Q: The target is polyhydroxyalkanoic acid synthase from an Ignavibacteria bacterium, possibly just one domain: MSKMKVSVPHNLGEGEAVRRVSSLIQELKNQFGSQVTDVRESWNGNRGVFSFRAMGMAVDGELSVHPSKVEVEGNLPLAALPFKGTIESTIRNKLENLLS

The starting antibody Fv, with HC and LC each numbered sequentially, is: VH: QVQLVQSGAELKKPGSSVKVSCKASGYNITLSYINWVKQAPGQGLEWIGRIEPGDGEAHYNQDFKDKATLTVDKSTNTAYMELSSLRSEDTAVYYCARLFFFIDLDWGQGTLVTVSS VL: DIQMTQSPSTLSASVGDRVTITCKASENIYGVLSWYQQKPGKAPKLLIYGGSYLFTGVPSRFSGSGSGTDFTLTISSLQPDDFATYYCGQMNEDGETFGQGTKVEVK

This is the structural model for those sequences.
């Protein structure tokens, strides 16, 4: 497993940031739900822990919503290692667009 | 159900350009990279490039960086590849493919581009 | 660039034969290897991903093995639908490269 970490600032405040992140997560589930299995999501306050299996490969991580930023940390399968930088950039770009 | 539907065959003269479309249905095109692949007649598969649909950043095979331009139109859920300064060696079937978890999972049906003098 | 060397280029076989195709990467690809089947006039179709995972709907006679740089696609008992060209492919942040293909044809 390889760790990745992304942090994106925002001016929305916690409540609106949580709402937007939750909506994006639901959209991703709807778009890719048939291509992933074992989806688990658990929130404790503004911190979400998630895991899923895509194409037999396990992914897990944590998402933290703060008043002025959102942070994502994840454990990537070995097969994703050659793409770690691309994955981080993709997550960063999506969150920047979402939280703007 | 994810589908990629490409534009129809093109017959072009040397020196002209062509723009191939790849329309996605069943998912939001901004959620996945789109790869483009060339297959010349009787030949294997050659990667052209991929486009990150969120910011429109494209990553090209060195051999195609002066030949291909990749774009995405989010409002029509469509990716495009433009080939410039066409030559006979650009005659090929061109495929788009949706990248899912580092795999070319869903392929378009292919677009034959024929360049003849 | 990572080079993918596929062998053999052409393979003549009969229905029922065990078919083995190999793919070598010029450097470690961390198991990020896929196998595709292509029939004339059709797009490639994913068979195996991650070196050994069978894609949904693909018959169990197909299997993949290998790690690091050396990978193998096996068809345990060739069927009439399996005469096609097969490609391995690898992908990373720098791009994607394919083997040159293996045409499996009727003996």
């Amino acid at each position: 497993m390889s760790k990745m970490k992304v942090s994106v600032p925002h001016n929305l405040g916690e409540g609106e940031a949580v709402r937007r992140v939750s909506s994006l997560i639901q959209e991703l589930k709807n778009q890719f739900g048939s291509q992933v299995t074992d989806v688990r999501e658990s929130w404790n306050g503004n911190r979400g822990v998630f895991s899923f299996r895509a194409m037999g490969m396990a992914v897990d991580g944590e998402l933290s919503v703060h008043p002025s930023k959102v942070e994502v940390e994840g454990n990537l399968p070995l097969a994703a290692l050659p793409f770690k930088g691309t994955i981080e950039s993709t997550i960063r770009n999506k969150l920047e667009n979402l939280l703007s | 159900q994810v589908q990629l539907v490409q534009s129809g065959a093109e017959l072009k003269k040397p020196g002209s350009s062509v723009k191939v479309s790849c329309k996605a249905s069943g998912y939001n095109i901004t959620l996945s990279y789109i790869n483009w692949v060339k297959q010349a007649p009787g030949q294997g598969l050659e990667w052209i490039g991929r486009i990150e649909p969120g910011d429109g950043e494209a990553h090209y095979n060195q051999d195609f960086k002066d030949k291909a331009t990749l774009t995405v139109d989010k409002s029509t859920n469509t990716a495009y590849m433009e080939l410039s300064s066409l030559r006979s060696e650009d005659t090929a079937v061109y495929y788009c493919a949706r990248l899912f978890f580092f795999i070319d999972l869903d392929w378009g049906q292919g677009t034959l581009v024929t360049v003849s003098s | 660039d990572i080079q993918m060397t596929q062998s053999p280029s052409t393979l003549s076989a009969s229905v029922g034969d065990r078919v083995t195709i190999t793919c070598k990467a010029s450097e470690n690809i961390y198991g990020v290897l896929s196998w595709y089947q292509q029939k004339p006039g059709k797009a490639p179709k994913l068979l195996i991903y991650g070196g050994s995972y069978l894609f949904t709907g693909v018959p169990s006679r197909f299997s993949g093995s290998g790690s690091g740089t050396d990978f193998t696609l096996t068809i345990s008992s060739l069927q009439p639908d399996d005469f096609a060209t097969y490609y391995c492919g690898q992908m990373n942040e720098d791009g994607e490269t394919f083997g040159q293909g293996t045409k499996v044809e009727v003996k």

A: All structures and binding effects here come from computation, not measurement.

Q: Evaluate HC p.Phe100Val with LC p.Gly31Glu and p.Glu93Asp. HC Phe100 touches target Phe32, Gln35 and Met55, LC Gly31 has no steady partner, and LC Glu93 hydrogen-bonds to the target backbone from Lys84 to Thr86. Better binder, worse or equivalent?

A: Better, by prediction, so this mutant becomes the incumbent. HC Val100 keeps target Gln35, and LC Glu31 grazes target Ala79. LC Asp93 hydrogen-bonds to the backbone of target Pro82, Gly85 and Thr86, and to Thr86's side chain. The shorter acid may fit this helix start more closely, though no change is isolated.

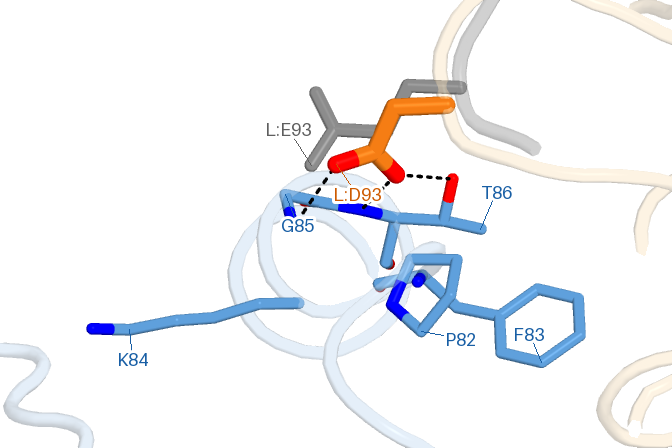
LC p.Glu93Asp beside target Pro82 to Thr86, with the old side chain gray, the new orange and target residues blue. Each close-up shows one of several predicted models, with close polar atoms joined by dashes; only those that persist from model to model count as bonds in the text.

Q: What affinity change is expected from HC p.Tyr27Leu, p.Phe101Val and p.Phe102Lys? Tyr27 grazes target Gln31, while the CDR-H3 phenylalanines touch target Val36, Ala54, Met55, Met57 and Phe83.

A: A large predicted decrease, with no reliable placement on the target. Losing both rings and putting a charge against hydrophobic residues probably hurts.

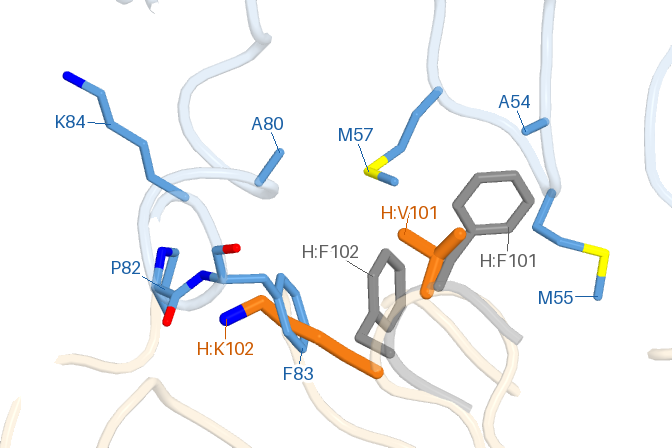
HC p.Phe101Val and p.Phe102Lys overlaid on the earlier pose, near target Met55, Met57 and Phe83.

Q: Can I order HC p.Leu31Met, p.Glu52Arg and p.Leu99Ile without losing binding? Leu31 touches target Gln31, Phe32 and Lys94, Glu52 hydrogen-bonds to target Asn93, and Leu99 has no steady contact.

A: Yes, binding is predicted to improve, and all three carry forward. HC Met31 adds target Glu27 and Leu28. HC Arg52 hydrogen-bonds to target Ser89 and lies against Asn93, while HC Ile99 stays out of contact. Longer, flexible side chains may reach these helices better.

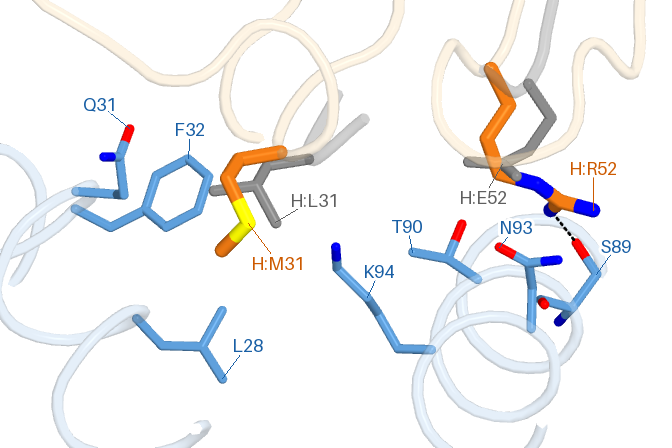
HC p.Leu31Met and p.Glu52Arg near target Leu28, Phe32, Ser89 and Asn93.

Q: Sort HC p.Phe101Gly and p.Phe102Ser with LC p.Asp93Thr: stronger, weaker or no change? HC Phe101 touches target Phe32, Ala54 and Met55, among others, and HC Phe102 touches target Phe83, Thr86 and Ile87. LC Asp93 bonds to the helix start.

A: Much weaker in the model, with no dependable pose. Removing both rings and the acid probably sacrifices hydrophobic burial and hydrogen bonds together.

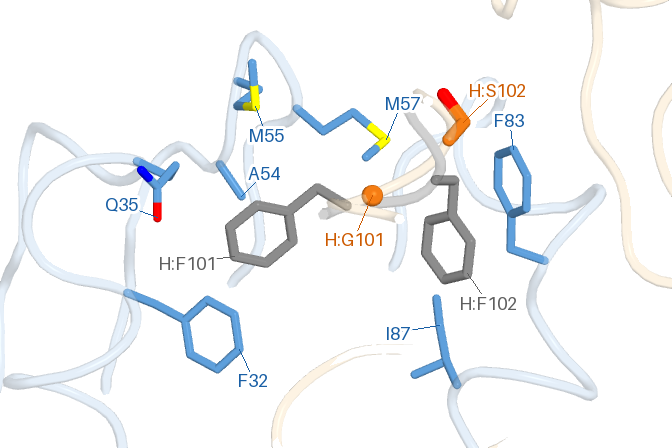
HC p.Phe101Gly and p.Phe102Ser overlaid on the earlier pose, near target Phe32, Met55 and Phe83.

Q: Classify HC p.Met31Leu and p.Val100Ile with LC p.Tyr53His: binding increased, decreased or unchanged? HC Met31 spans target Glu27, Leu28, Gln31, Phe32 and Lys94. HC Val100 touches target Phe32 and Gln35, and LC Tyr53 touches target Gly56.

A: Sharply decreased, as computed. HC Ile100 keeps its partners, but HC Leu31 retains only target Gln31 and LC His53 loses contact. Either loss could contribute.

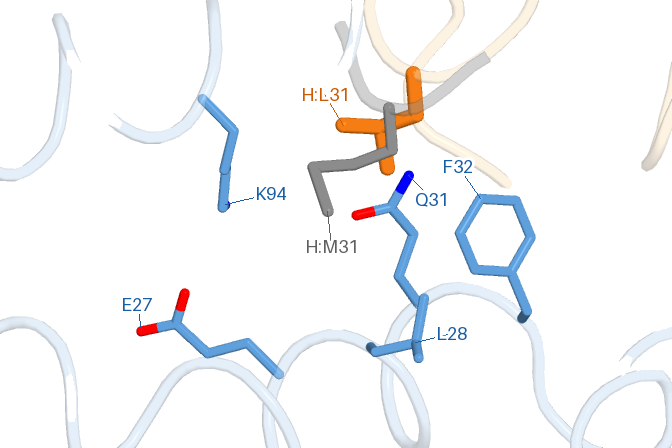
HC p.Met31Leu near target Glu27, Leu28, Gln31, Phe32 and Lys94.

Q: Evaluate HC p.Met31Asn alone, replacing the same methionine in CDR-H1.

A: A far worse predicted binder. HC Asn31 touches only target Gln31, with a backbone hydrogen bond, and new LC contacts do not compensate. This position apparently needs methionine's nonpolar reach.

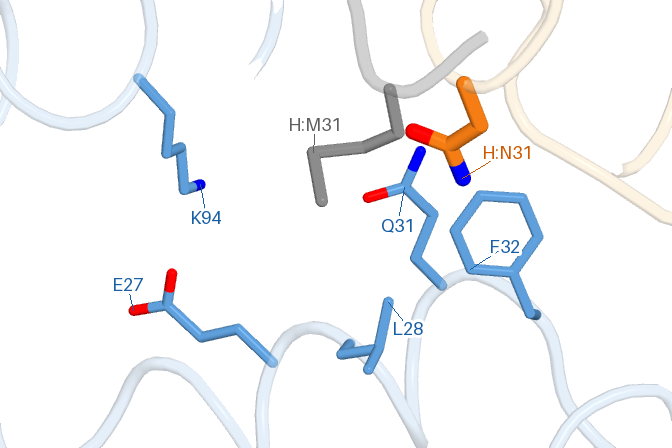
HC p.Met31Asn near target Leu28, Gln31 and Phe32.

Q: What affinity change is expected from LC p.Val32Ala? This CDR-L1 valine touches target Ala79 and Phe83.

A: A predicted increase, making this the incumbent. LC Ala32 meets target Pro82 and HC Arg50 gains target Phe83. HC Phe101 trades target Phe32 and Gln35 for Met57 and Pro77. The smaller side chain may let the target settle more snugly between the chains.

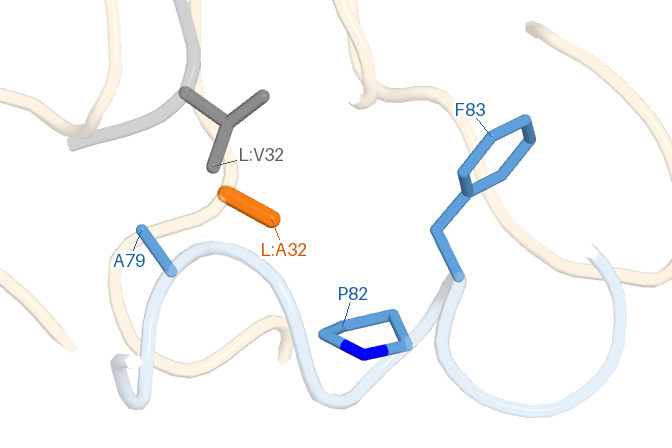
LC p.Val32Ala near target Ala79, Pro82 and Phe83.

Q: Can I safely order HC p.Arg52Phe and p.Ile99Ser with LC p.Asp93Ser? HC Arg52 engages target Ser89 and Asn93, HC Ile99 now touches target Phe83, and LC Asp93 bonds to target Pro82, Gly85 and Thr86.

A: No, predicted binding drops steeply and the placement becomes uncertain. Two polar anchors and a hydrophobic contact are probably compromised at once.

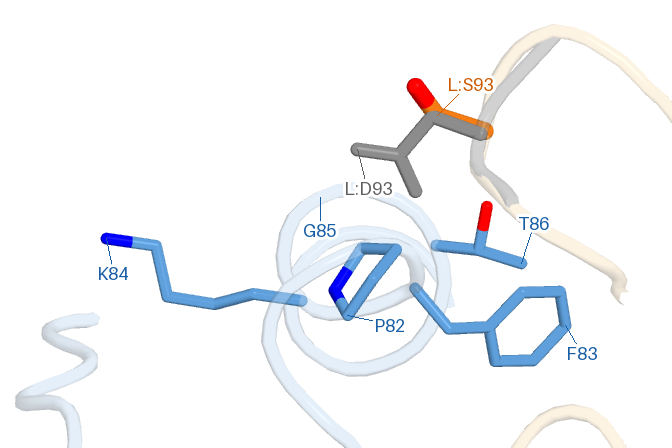
LC p.Asp93Ser overlaid on the earlier pose, beside target Pro82 to Thr86.

Q: Where would you sort HC p.Arg52Phe with LC p.Tyr53Asn and p.Asn92Tyr? HC Arg52 bonds to target Ser89, LC Tyr53 touches target Met57, and LC Asn92 touches target Pro82.

A: Among the much weaker predicted binders, without a trustworthy pose. Phenylalanine cannot supply arginine's hydrogen bond, though the LC changes may matter as much.

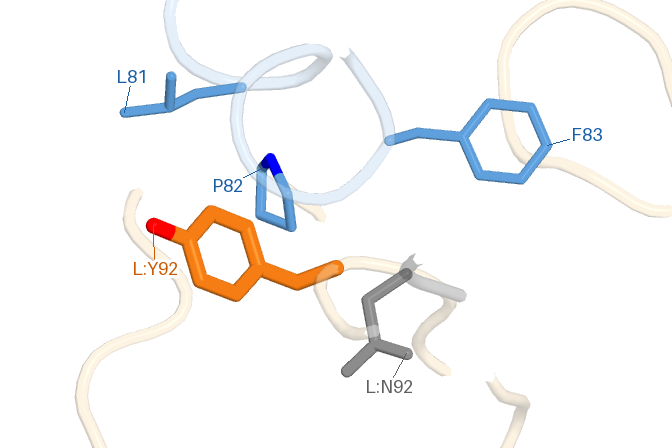
LC p.Asn92Tyr overlaid on the earlier pose, near target Leu81, Pro82 and Phe83.

Q: Classify HC p.Ser32Arg. The serine just brushes target Phe32.

A: Predicted binding is greatly decreased, and no convincing complex emerges. There is probably no room here for a long, charged side chain.

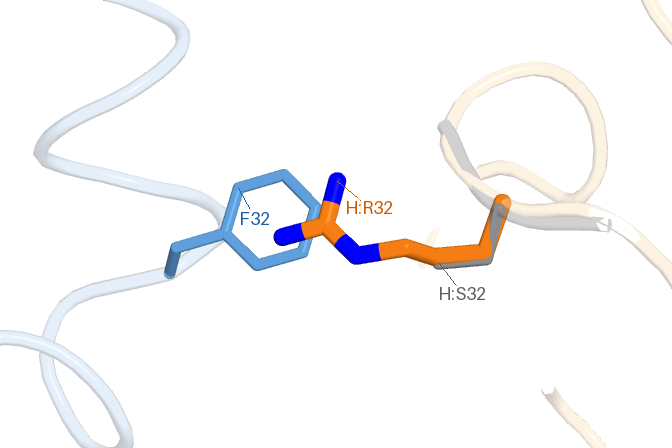
HC p.Ser32Arg overlaid on the earlier pose, near target Phe32.

Q: Evaluate HC p.Arg52Ser and p.Phe102Tyr with LC p.Asn92Ser. HC Arg52 engages target Ser89 and Asn93, HC Phe102 sits among target Met57, Ala79, Ala80 and Phe83, and LC Asn92 meets target Pro82.

A: Far worse by prediction, with the docking unresolved. The serines may fall short of their partners, and tyrosine's hydroxyl may not suit nonpolar surroundings.

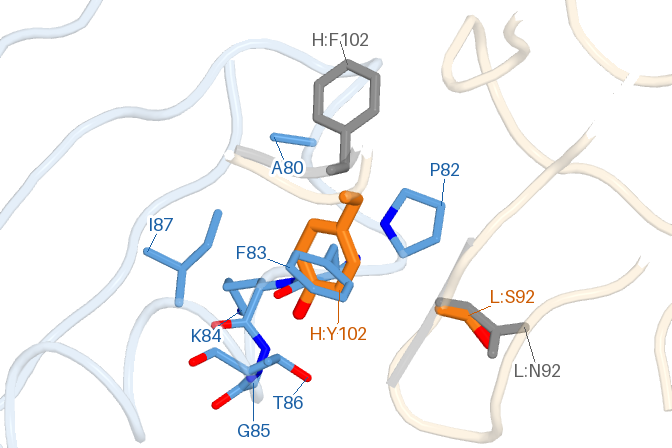
HC p.Phe102Tyr and LC p.Asn92Ser overlaid on the earlier pose, near target Ala80, Pro82 and Phe83.

Q: What is expected of HC p.Tyr33Ala, p.Val100Ile and p.Phe102Tyr? Tyr33 touches target Thr86, Val100 touches target Gln35 and Met55, and Phe102 occupies that nonpolar patch.

A: A large fall in computed affinity, with no reliable pose. The hydroxyl is again a suspect, but so is losing the HC Tyr33 ring.

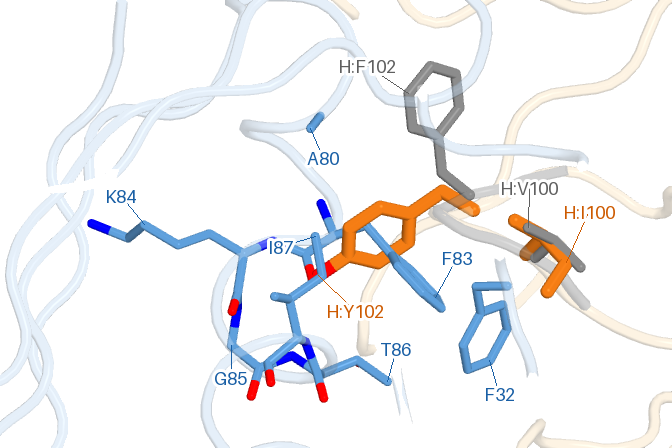
HC p.Phe102Tyr and p.Val100Ile overlaid on the earlier pose, near target Phe32, Ala80 and Phe83.

Q: Can I order HC p.Tyr27Pro and p.Thr30Leu with LC p.Glu31Trp without losing binding? HC Tyr27 grazes target Gln31, HC Thr30 has no steady partner, and LC Glu31 touches target Ala79.

A: Yes, predicted binding holds about steady, so the incumbent stays. HC Pro27 meets target Gln31, HC Leu30 brushes it, and LC Trp31 adds target Leu78. These positions seem to form a tolerant rim, where extra contact buys little.

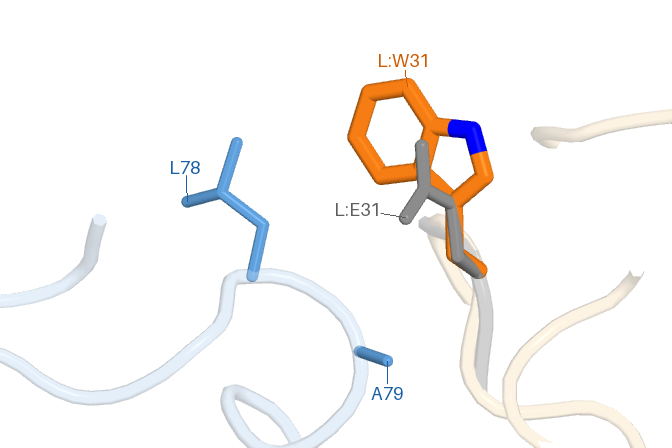
LC p.Glu31Trp near target Leu78 and Ala79.

Q: Sort HC p.Met31Leu and p.Ile99Leu with LC p.Tyr30Asp. HC Met31 touches target Gln31 and Phe32, HC Ile99 touches target Phe83, and LC Tyr30 covers target Leu81 and Pro82.

A: Much weaker as modelled, with an uncertain placement. Aspartate likely makes a poor cover for those nonpolar residues, and the leucines may add to the cost.

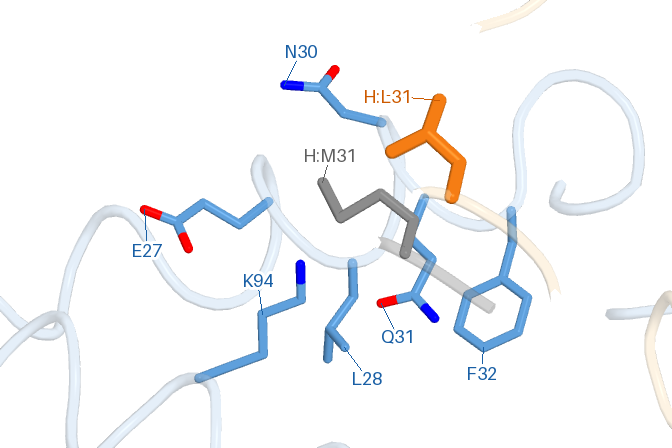
HC p.Met31Leu near target Leu28, Gln31 and Phe32.

Q: Classify HC p.Phe102Ile and p.Ile103Leu with LC p.Tyr49Leu. HC Phe102 lies between target Met57 and Phe83, and HC Ile103 touches target Met55. LC Tyr49, in the framework, touches both target methionines and hydrogen-bonds to Met55's backbone.

A: Heavily decreased in the prediction. The pose shifts, leaving HC Ile102 at target Gln35 and HC Leu103 without a partner. LC Leu49 touches target Met55 and Phe83 but lacks the hydrogen bond. Hydrophobicity alone seems insufficient without the right shape.

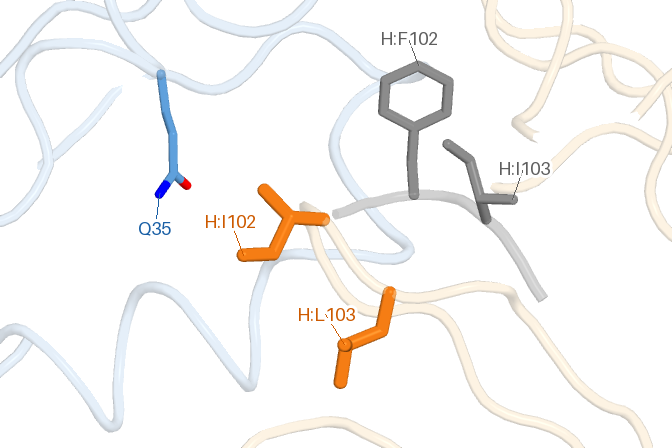
HC p.Phe102Ile and p.Ile103Leu near target Gln35, with the old binder overlaid on the new pose.

Q: Evaluate HC p.Arg50Pro, p.Phe102Lys and p.Leu105Val. Arg50 and Phe102 both touch target Phe83, and Leu105 touches target Gln35 and Met55.

A: A far worse predicted binder, with no credible pose. Lysine probably buries a charge, and proline may distort the strand entering CDR-H2.

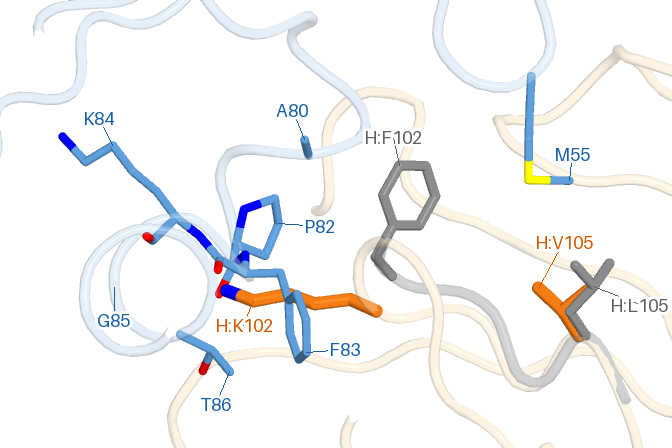
HC p.Phe102Lys and p.Leu105Val overlaid on the earlier pose, near target Met55, Ala80 and Phe83.

Q: What affinity change is expected from HC p.Arg50His, p.Phe101Leu and p.Leu105Ile? Arg50 touches target Phe83, and Leu105 target Gln35 and Met55. Phe101 nestles among target Ala54, Met57, Pro77, Ala80 and Ile87.

A: A large predicted decrease, with the pose in doubt. Leucine may underfill the ring's pocket, though the other changes could share the blame.

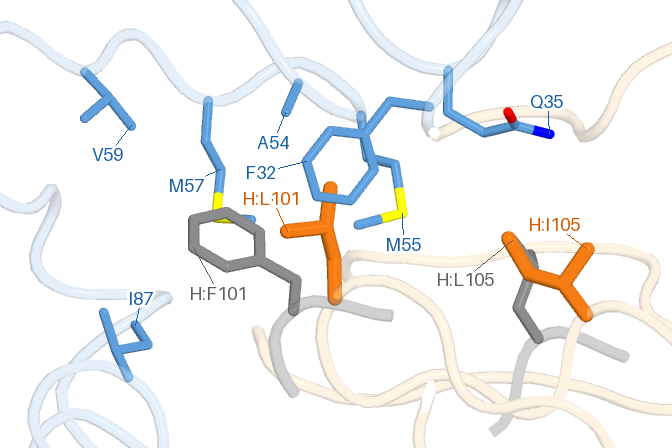
HC p.Phe101Leu and p.Leu105Ile near target Ala54, Met55, Met57 and Ile87.

Q: Can I order HC p.Arg52Pro without worry? The arginine bonds to target Ser89 and lies against Asn93.

A: No, binding is predicted to drop. HC Pro52 makes no steady contact, HC Asp55 loses its bond to target Asn93, and HC Tyr33 and Arg50 lose target Thr86 and Phe83. Arginine seems to hold this side of the interface in place.

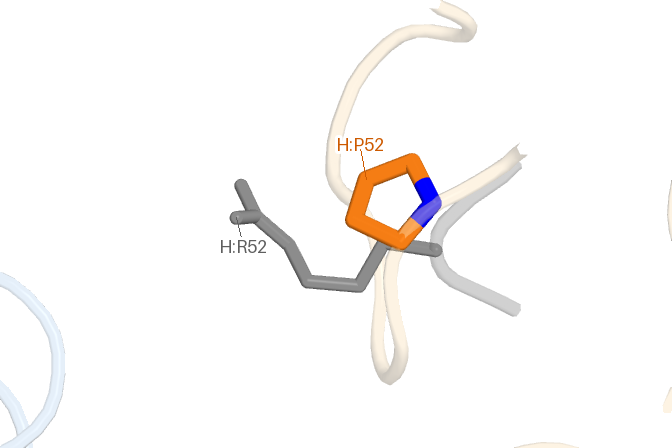
HC p.Arg52Pro, with the old binder overlaid on the new pose and no target residue close enough to draw.

Q: Which design comes out best?

A: The LC p.Val32Ala mutant, predicted to bind far better than the start, with a confidently modelled interface. It also carries HC p.Leu31Met, p.Glu52Arg, p.Leu99Ile and p.Phe100Val, and LC p.Gly31Glu and p.Glu93Asp.

Its sequence is: VH: QVQLVQSGAELKKPGSSVKVSCKASGYNITMSYINWVKQAPGQGLEWIGRIRPGDGEAHYNQDFKDKATLTVDKSTNTAYMELSSLRSEDTAVYYCARIVFFIDLDWGQGTLVTVSS VL: DIQMTQSPSTLSASVGDRVTITCKASENIYEALSWYQQKPGKAPKLLIYGGSYLFTGVPSRFSGSGSGTDFTLTISSLQPDDFATYYCGQMNDDGETFGQGTKVEVK

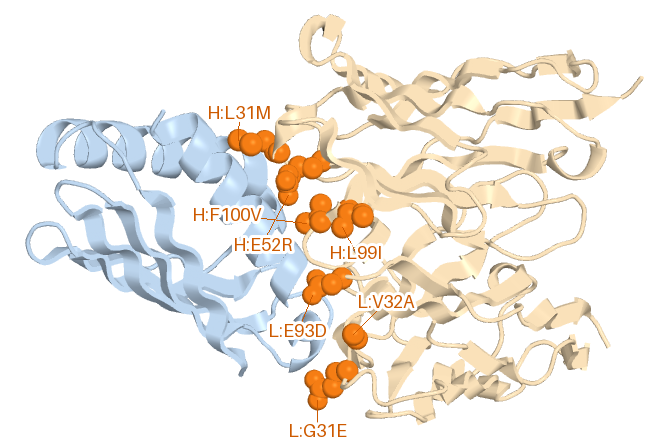
The final complex, with the target pale blue, the binder pale orange and side chains differing from the start as orange spheres.

Q: What does this target want from a binder?

A: The predictions favor a hydrophobic center, with HC Phe101 and Phe102 against target Met57, Ala80, Phe83 and Ile87, and LC tyrosines at 30, 49 and 53 around it. Evidence for those rings comes only from combined changes. Single changes support methionine at HC 31, arginine at HC 52 and small side chains at position 32 of both chains. LC Asp93 supplies hydrogen bonds at target Gly85 and Thr86, while HC 27, HC 30 and LC 31 appear tolerant.

The predictions disfavor shrinking the central rings or making them polar, putting asparagine at HC 31, crowding HC 32, and giving up the hydrogen bonds toward target Ser89 and Asn93.